A glutamate on a strand of the target, a HicA family toxin from an Actinomycetes type II toxin-antitoxin system, marks the charged end of a site that runs across to the leucines and alanine of a neighbouring helix. The binder is a nanobody, numbered sequentially along its chain rather than by an antibody scheme. All structures and outcomes here are computed predictions, untested by experiment.

The target sequence is MPVPSQPAHLSKHQRSTLRQIFQHPAGHNIGWRAVLSLLAAVGSAEERHDGKVAVTIGAQTEYFEPPRHKDITTQAVVNLRRMLTQTGYRADAAKPPAGSAP

The starting nanobody is QVQLVETGGGLVQTGGSLRLSCKASGRTFFMLTMGWFRQAPGKERDFVAKIKPFKGTTTYADSVKGRFTISRDNASNMVYLLMNNLKPEDTAVYYCAASRSINLVEIGPSAYDYWGQGTQVTVSS

Modelled complex:
Amino acid sequence: MPVPSQPAHLSKHQRSTLRQIFQHPAGHNIGWRAVLSLLAAVGSAEERHDGKVAVTIGAQTEYFEPPRHKDITTQAVVNLRRMLTQTGYRADAAKPPAGSAP
Amino acid sequence: QVQLVETGGGLVQTGGSLRLSCKASGRTFFMLTMGWFRQAPGKERDFVAKIKPFKGTTTYADSVKGRFTISRDNASNMVYLLMNNLKPEDTAVYYCAASRSINLVEIGPSAYDYWGQGTQVTVSS
Repeated sequence: MPVPSQPAHLSKHQRSTLRQIFQHPAGHNIGWRAVLSLLAAVGSAEERHDGKVAVTIGAQTEYFEPPRHKDITTQAVVNLRRMLTQTGYRADAAKPPAGSAP
Repeated sequence: QVQLVETGGGLVQTGGSLRLSCKASGRTFFMLTMGWFRQAPGKERDFVAKIKPFKGTTTYADSVKGRFTISRDNASNMVYLLMNNLKPEDTAVYYCAASRSINLVEIGPSAYDYWGQGTQVTVSS
């Protein structure tokens, strides 16, 4: 897999959302809109007819339920963290060493 | 669940300007990719411009680049198309369209989920 030549350009707000996703314990106050904004920079998202959202980061696609309230669930945070880690993202927004990712 | 209504069409002379407006219903406007298409009589519906949510990255058809500007206002759920230096070949029905994909790459009409009724733009010689 080719190494990206440039890191994604994240806004201050997007970097904050990324840090929140990587916090331990998993945050309770990570907003769905903030996640979608981050995905506009690091991946993609598409709302399906069944109401689920297909989230793609790198080569991985997972399906998320939009939250009933504004904040995502702990399980969604854990899933997003795993997807971001496998693509090479970390809490400090620095790109990790070049990808031997799966 | 999203309804789109275009306004601002009309008759204008070559070299003139028009601004089209599209009002979107619903609370999901903020995450939609918005676009404008046009259809001349007897022709297929052609891509004009699109604007992604969040960053607001724009893409234009080559034929309108430098003359047309797409913009959005999330506070009012509005999308605009400012058309400058209009030519007779710009004569068409203009459609506002929306896609549920936040990172829409495709420019074809099949990639758009919601459509307005269209507004006529006629550019006289």

At the outset, the binder's Phe30 and Met31 in CDR1 and Phe54 in CDR2 gather around Leu36 of the target helix. In CDR3, Ile102 lies between helix and strand, while Arg100 and Asn103 hydrogen-bond to the target backbone at that glutamate, Glu47, and at Gly43, respectively.

The first variant combines Phe30Ile, Phe54Asn, Ser101Asp and Asn103Phe, and is predicted to bind less well than the starting design. It cannot be placed reliably on the target, so its contacts are unknown. Two aromatic rings are removed from around target Leu36 and an acid is added near target Glu46, either of which could be costly.

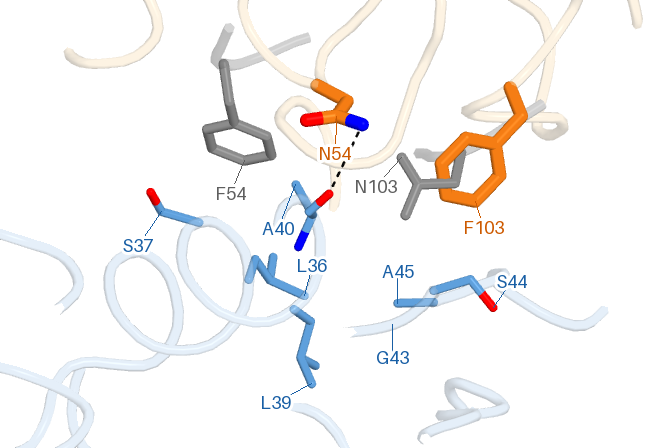
Asn103Phe and Phe54Asn near target Leu36, Ala40 and Gly43, with old side chains gray, new ones orange and target residues blue. Each close-up shows one of several predicted models, with close polar atoms joined by dashes; the text goes by what most predictions agree on, which may be fewer bonds.

With Ser101Val and Asn103Lys, predicted affinity sinks below that of the starting design. Ser101 only grazes target Ala45 and Glu46, whereas Asn103 bonds to target Gly43 and rests against Ser44. No dependable arrangement emerges for their replacements, leaving the loss unexplained.

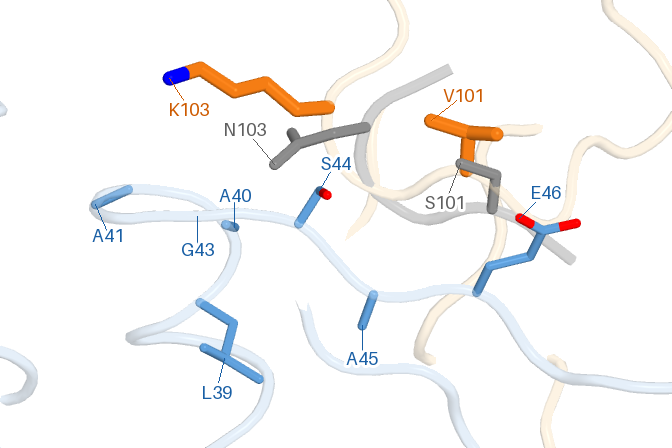
Asn103Lys and Ser101Val near target Gly43, Ser44, Ala45 and Glu46.

In the modelled complex, the variant carrying Leu32Ser and Ile102Met binds more favorably than the starting design. Binder position 32 makes no lasting contact in either form. Met102 keeps the isoleucine's contacts with target Leu39, Ala40, Ser44 and Ala45, including the backbone hydrogen bond to Ala45, which the binder's Met31 now touches too. Flexible, unbranched methionine may fit this largely nonpolar patch better, although an indirect effect of Ser32 is also possible. Both edits are carried forward.

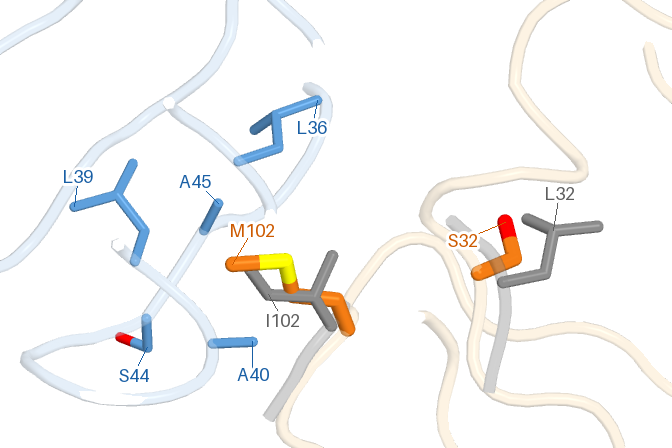
Ile102Met and Leu32Ser, shown with target Leu39, Ala40, Ser44 and Ala45.

After Thr28Met and Phe30Leu in CDR1, the binder is expected to roughly match the best design so far in affinity. Met28 stays against target Glu47 but gives up the threonine's hydrogen bond. Leu30 meets target Arg33 and Leu36 as the ring did, while Met31 loses contact with that leucine. These losses seem tolerable, but neither edit is adopted.

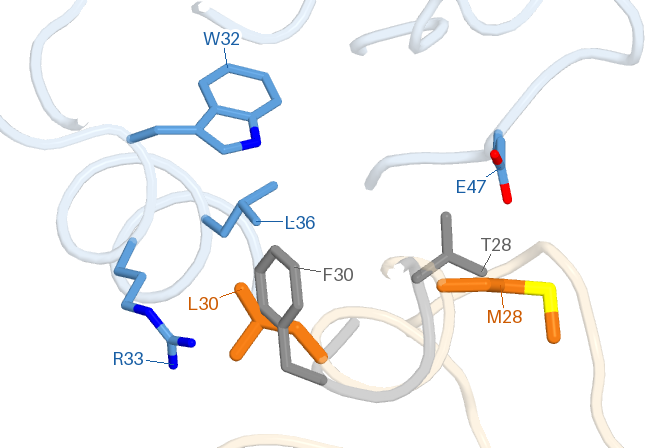
Phe30Leu and Thr28Met with target Trp32, Arg33, Leu36 and Glu47.

When Phe30Ile, Phe54Arg, Ser101Gly and Asn103Trp are introduced, the predicted complex is far weaker, and its geometry is uncertain. A charge replaces the ring covering target Leu36, Ser37 and Ala40, glycine may loosen CDR3, and tryptophan may crowd target Gly43. Their separate effects cannot be distinguished.

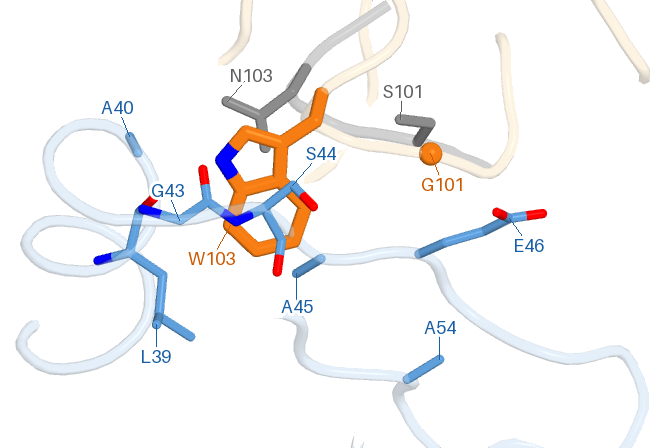
Asn103Trp and Ser101Gly, overlaid on the earlier design's pose, near target Gly43, Ser44 and Glu46.

There is reason to expect that Arg100Lys and Met102Leu together make binding weaker. In the best design so far, Arg100 forms a salt bridge with target Glu46, lies along Glu47 and bonds to its backbone. Lys100 retains only the hydrogen bond between the two backbones, and Leu102 loses contact with target Ser44. Positive charge alone may be a poor substitute for arginine's broad, hydrogen-bonding guanidinium group.

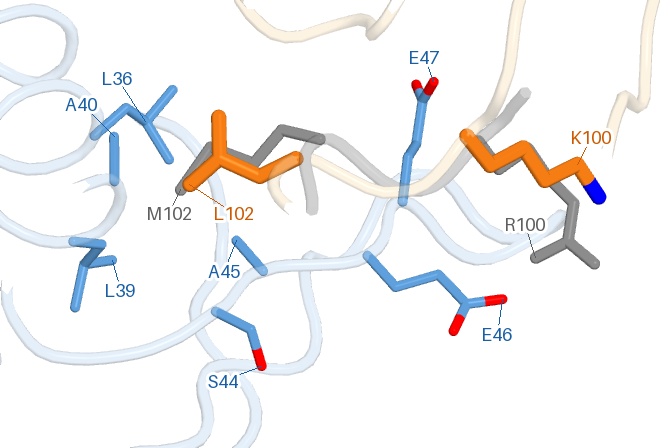
Met102Leu and Arg100Lys beside target Leu39, Ser44, Glu46 and Glu47.

Pairing Thr28Met with Asn103Lys leaves predicted binding about where it was. Lys103 keeps the bond to the target backbone at Gly43, exchanges one at Ala45 for one at Ala40, and leans against that alanine. Met28 and Arg100 each lose a hydrogen bond to target Glu47, so gains and losses may cancel. The pair is set aside.

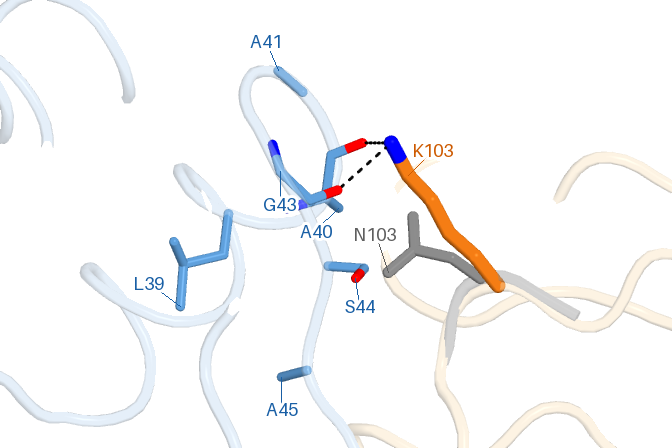
Asn103Lys beside target Ala40, Gly43, Ser44 and Ala45.

The computed affinity of the variant with Met31Asp and Asn103Arg falls below that of the best design so far. Met31 spans target Leu36, Ala45, Glu46 and Val53; aspartate keeps only Leu36 and forms a salt bridge with target Arg33. The nanobody sits differently, with the backbone of Arg103 bonding to target Glu47. The new salt bridge apparently does not make up for the contacts surrendered.

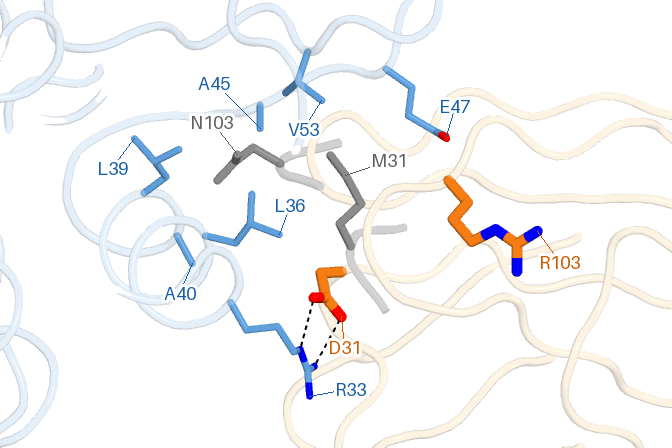
Met31Asp and Asn103Arg with target Arg33, Leu36, Glu47 and Val53.

Modelled with Phe30Arg, Arg100Lys, Met102Leu and Asn103Arg, the nanobody binds far less favorably and finds no reliable placement. The variant repeats the unfavorable pair at positions 100 and 102, and its new positive charge at position 30 may be repelled by target Arg33.

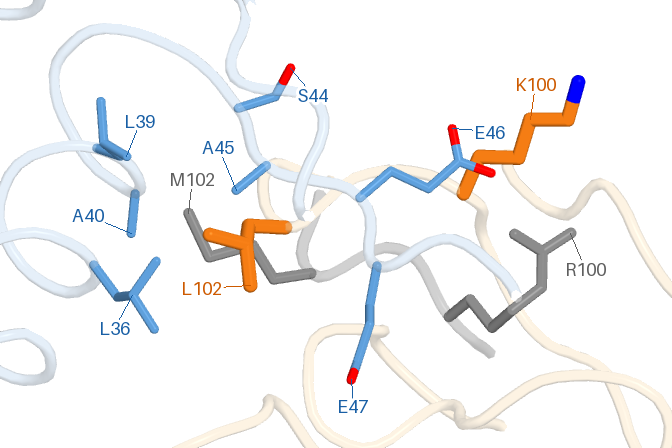
Met102Leu and Arg100Lys with target Leu36, Ala45, Glu46 and Glu47.

After Met31Tyr, Phe54His, Arg100Ser and Ser101His, the binder is predicted to suffer a large loss in affinity. The new contacts cannot be assigned. Serine cannot reproduce the arginine's salt bridge, however, and both a rigid tyrosine and a more polar ring at position 54 may sit poorly around target Leu36.

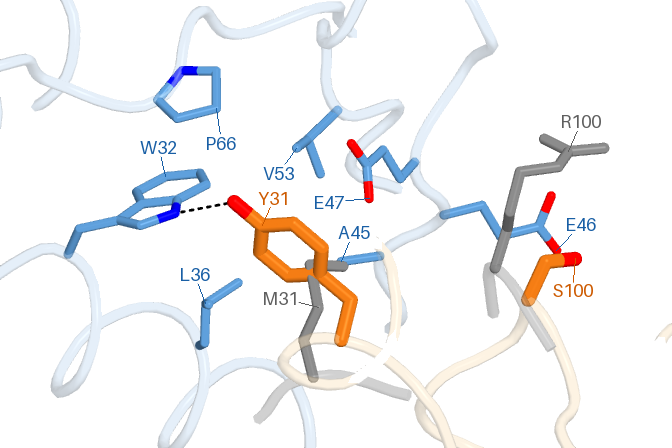
Met31Tyr and Arg100Ser near target Leu36, Glu46, Glu47 and Val53.

When Phe54Ser and Asn103Leu are introduced, the computed complex is much weaker and has no well-defined arrangement. Serine is probably too small and polar to cover the target helix, and leucine's side chain cannot donate hydrogen bonds to the target backbone around Gly43.

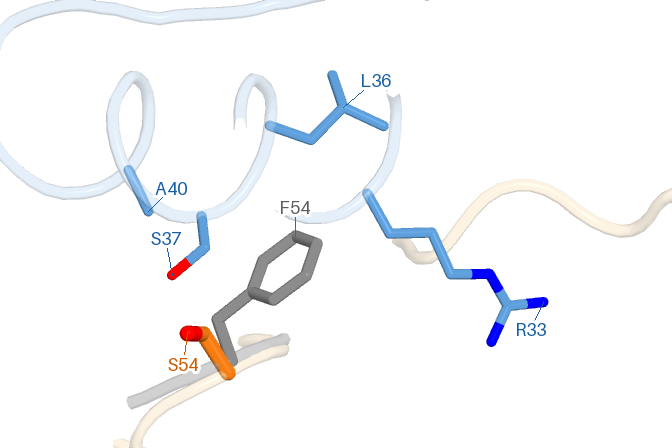
Phe54Ser, superimposed on the earlier design's pose, beside target Leu36, Ser37 and Ala40.

Thr28Arg, Met31Glu, Arg100Phe and Ser101His together are expected to make binding far weaker. No trustworthy structure shows why, but the edits remove the arginine paired with target Glu46 and put an acid where methionine met target Leu36 and Val53. Both changes seem ill suited to a surface that is partly acidic and partly nonpolar.

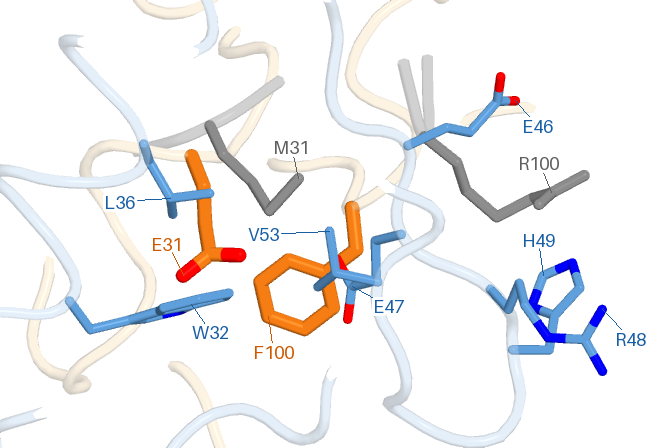
Met31Glu and Arg100Phe with target Leu36, Glu46, Glu47 and His49.

Two adjacent CDR3 edits, Arg100Thr and Ser101Pro, severely impair predicted binding, leaving the bound position unresolved. Threonine lacks the reach and charge with which arginine engages target Glu46 and Glu47, and proline may distort the stretch of backbone that pairs with the target strand.

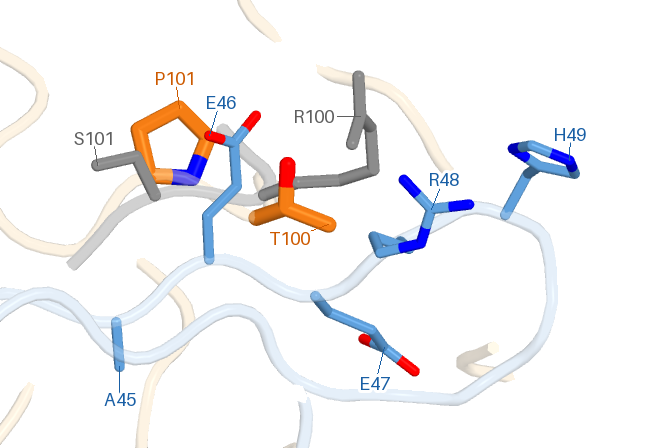
Arg100Thr and Ser101Pro alongside target Ala45 through His49.

With Phe54Tyr and Ser101Arg, predicted affinity stays about level with the best design so far. Tyr54 covers the same target residues, Leu36, Ser37 and Ala40, suggesting that the shared six-membered ring suits the helix. Arg101 touches target Glu46 as serine did, without forming a salt bridge, and Met102 loses contact with target Ser44. Neither edit is retained.

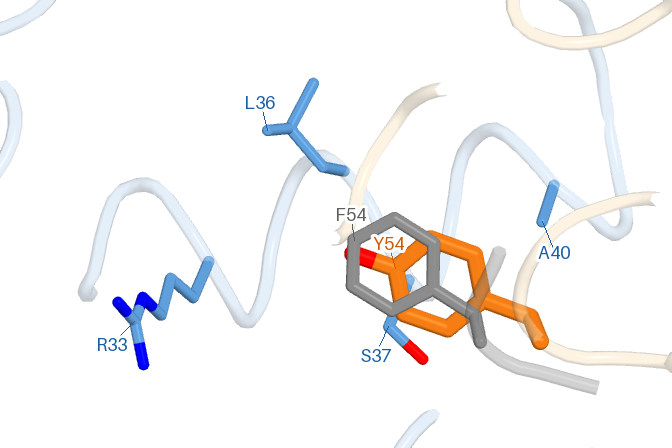
Phe54Tyr with target Arg33, Leu36, Ser37 and Ala40.

In the modelled complex, the variant combining Thr28Met, Phe30Leu, Ser101Val and Asn103Lys binds more favorably than the best design so far. Met28 loses the hydrogen bond to target Glu47 but reaches Val53, Leu30 touches only target Arg33, and Val101 rests against target Glu46. Lys103 bonds to the target backbone at Ala40 and Gly43, where carbonyls near the helix end should suit its charge. Arg100 trades its bond to the backbone of target Glu47 for one to Arg48 and gains a salt bridge with Glu47, to which the binder's Gln1 also bonds.

All four edits are carried forward. Each has already appeared in a neutral or unfavorable variant, so the benefit seems to depend on their combination and on the surrounding sequence.

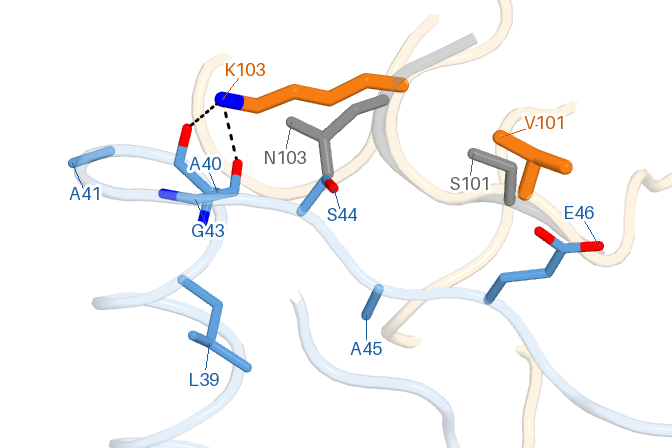
Asn103Lys and Ser101Val with target Ala40, Gly43, Ser44 and Glu46.

After Arg27Glu in CDR1 and Lys55Gly in CDR2, the binder is expected to gain affinity over the best design so far. Arg27's hydrogen bond to the backbone of target Pro67 disappears, and neither Glu27 nor either residue at position 55 makes a persistent contact. The contacts do not explain the gain. Both edits are kept.

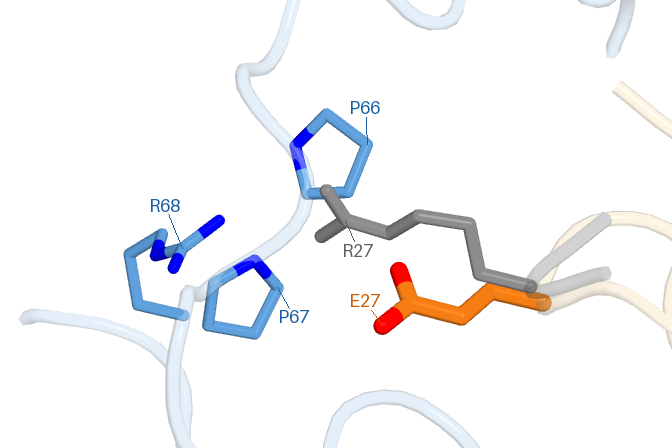
Arg27Glu with target Pro66, Pro67 and Arg68.

When Leu30Val and Met31Asn are introduced, the predicted complex is far weaker and cannot be positioned with confidence. Leu30 meets only target Arg33, whereas Met31 now spans target Leu36, Ala45, Glu46, Glu47 and Val53. A short, polar asparagine probably cannot fill that space, though valine may contribute to the loss.

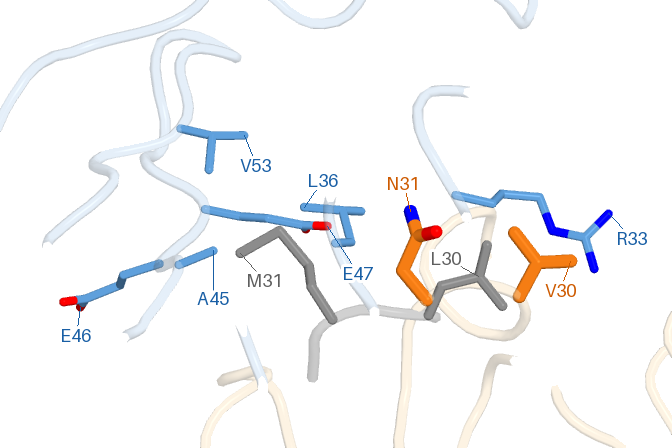
Met31Asn and Leu30Val near target Arg33, Leu36, Ala45 and Val53.

There is reason to expect that Phe54Val with Lys103Ser makes binding much weaker. The resulting contacts are uncertain, but valine offers the target helix less surface than a ring, and serine may be too short to reach the backbone of target Ala40 and Gly43.

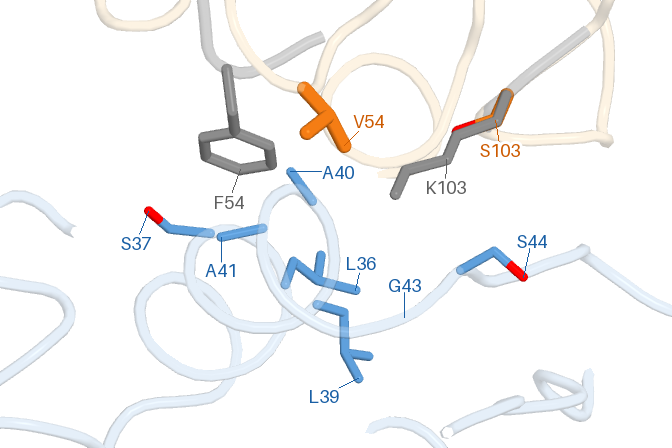
Phe54Val and Lys103Ser, overlaid on the earlier design's pose, near target Leu36, Ala40 and Gly43.

The combination of Met28Gly, Leu30Phe, Phe54Leu and Tyr114Leu greatly impairs predicted binding and yields no dependable placement. It removes the side chain with which position 28 reaches target Val53, the ring at position 54, and the hydroxyl of Tyr114, a CDR3 residue bonded to target Glu47. Restoring the original Phe30 does not compensate.

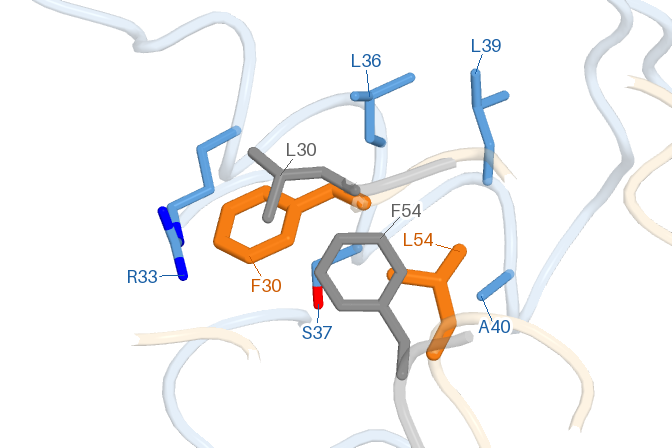
Phe54Leu and Leu30Phe, superimposed on the earlier design's pose, with target Arg33, Leu36 and Ala40.

The best design overall therefore carries Arg27Glu, Thr28Met, Phe30Leu, Leu32Ser, Lys55Gly, Ser101Val, Ile102Met and Asn103Lys. It is predicted to bind far better than the starting nanobody, although confidence in its modelled interface is only moderate.

Its sequence is QVQLVETGGGLVQTGGSLRLSCKASGEMFLMSTMGWFRQAPGKERDFVAKIKPFGGTTTYADSVKGRFTISRDNASNMVYLLMNNLKPEDTAVYYCAASRVMKLVEIGPSAYDYWGQGTQVTVSS

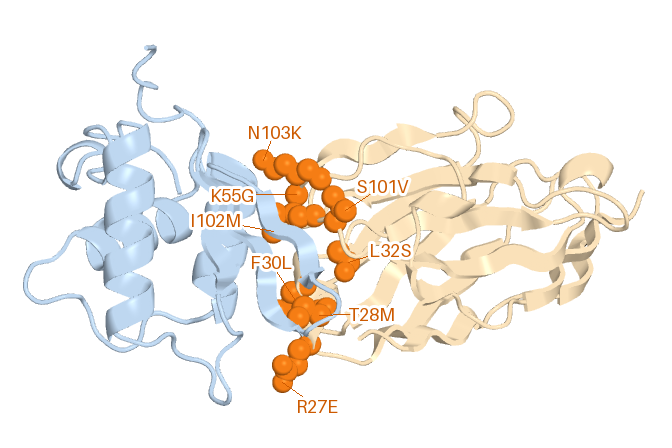
The whole final complex, with the target pale blue, the binder pale orange and the side chains that differ from the start as orange spheres.

Against this target, the predictions favor a binder that covers the helix with nonpolar side chains while hydrogen-bonding along the strand. The nonpolar contact comes chiefly from methionine at position 31, between target Leu36 and Val53; phenylalanine or tyrosine at 54, over target Leu36, Ser37 and Ala40; and methionine at 102, beside target Leu39. The backbones of binder residues 100 and 102 pair with target Glu47 and Ala45. Arginine is favored at 100 to engage the target's glutamates, supported by Tyr114 at target Glu47, and position 103 suits a hydrogen-bond donor, lysine or asparagine, near target Gly43. Binder positions 28, 30 and 101 allow more variety, with methionine, leucine and valine favored in combination with Lys103.

The predictions disfavor acidic, polar or aromatic replacements for Met31, smaller or charged residues at 54, and every tested substitute for Arg100, even lysine. Because each variant carries several edits, these preferences are inferred from recurring patterns, and an edit that fares poorly in one background may still belong to a better design in another.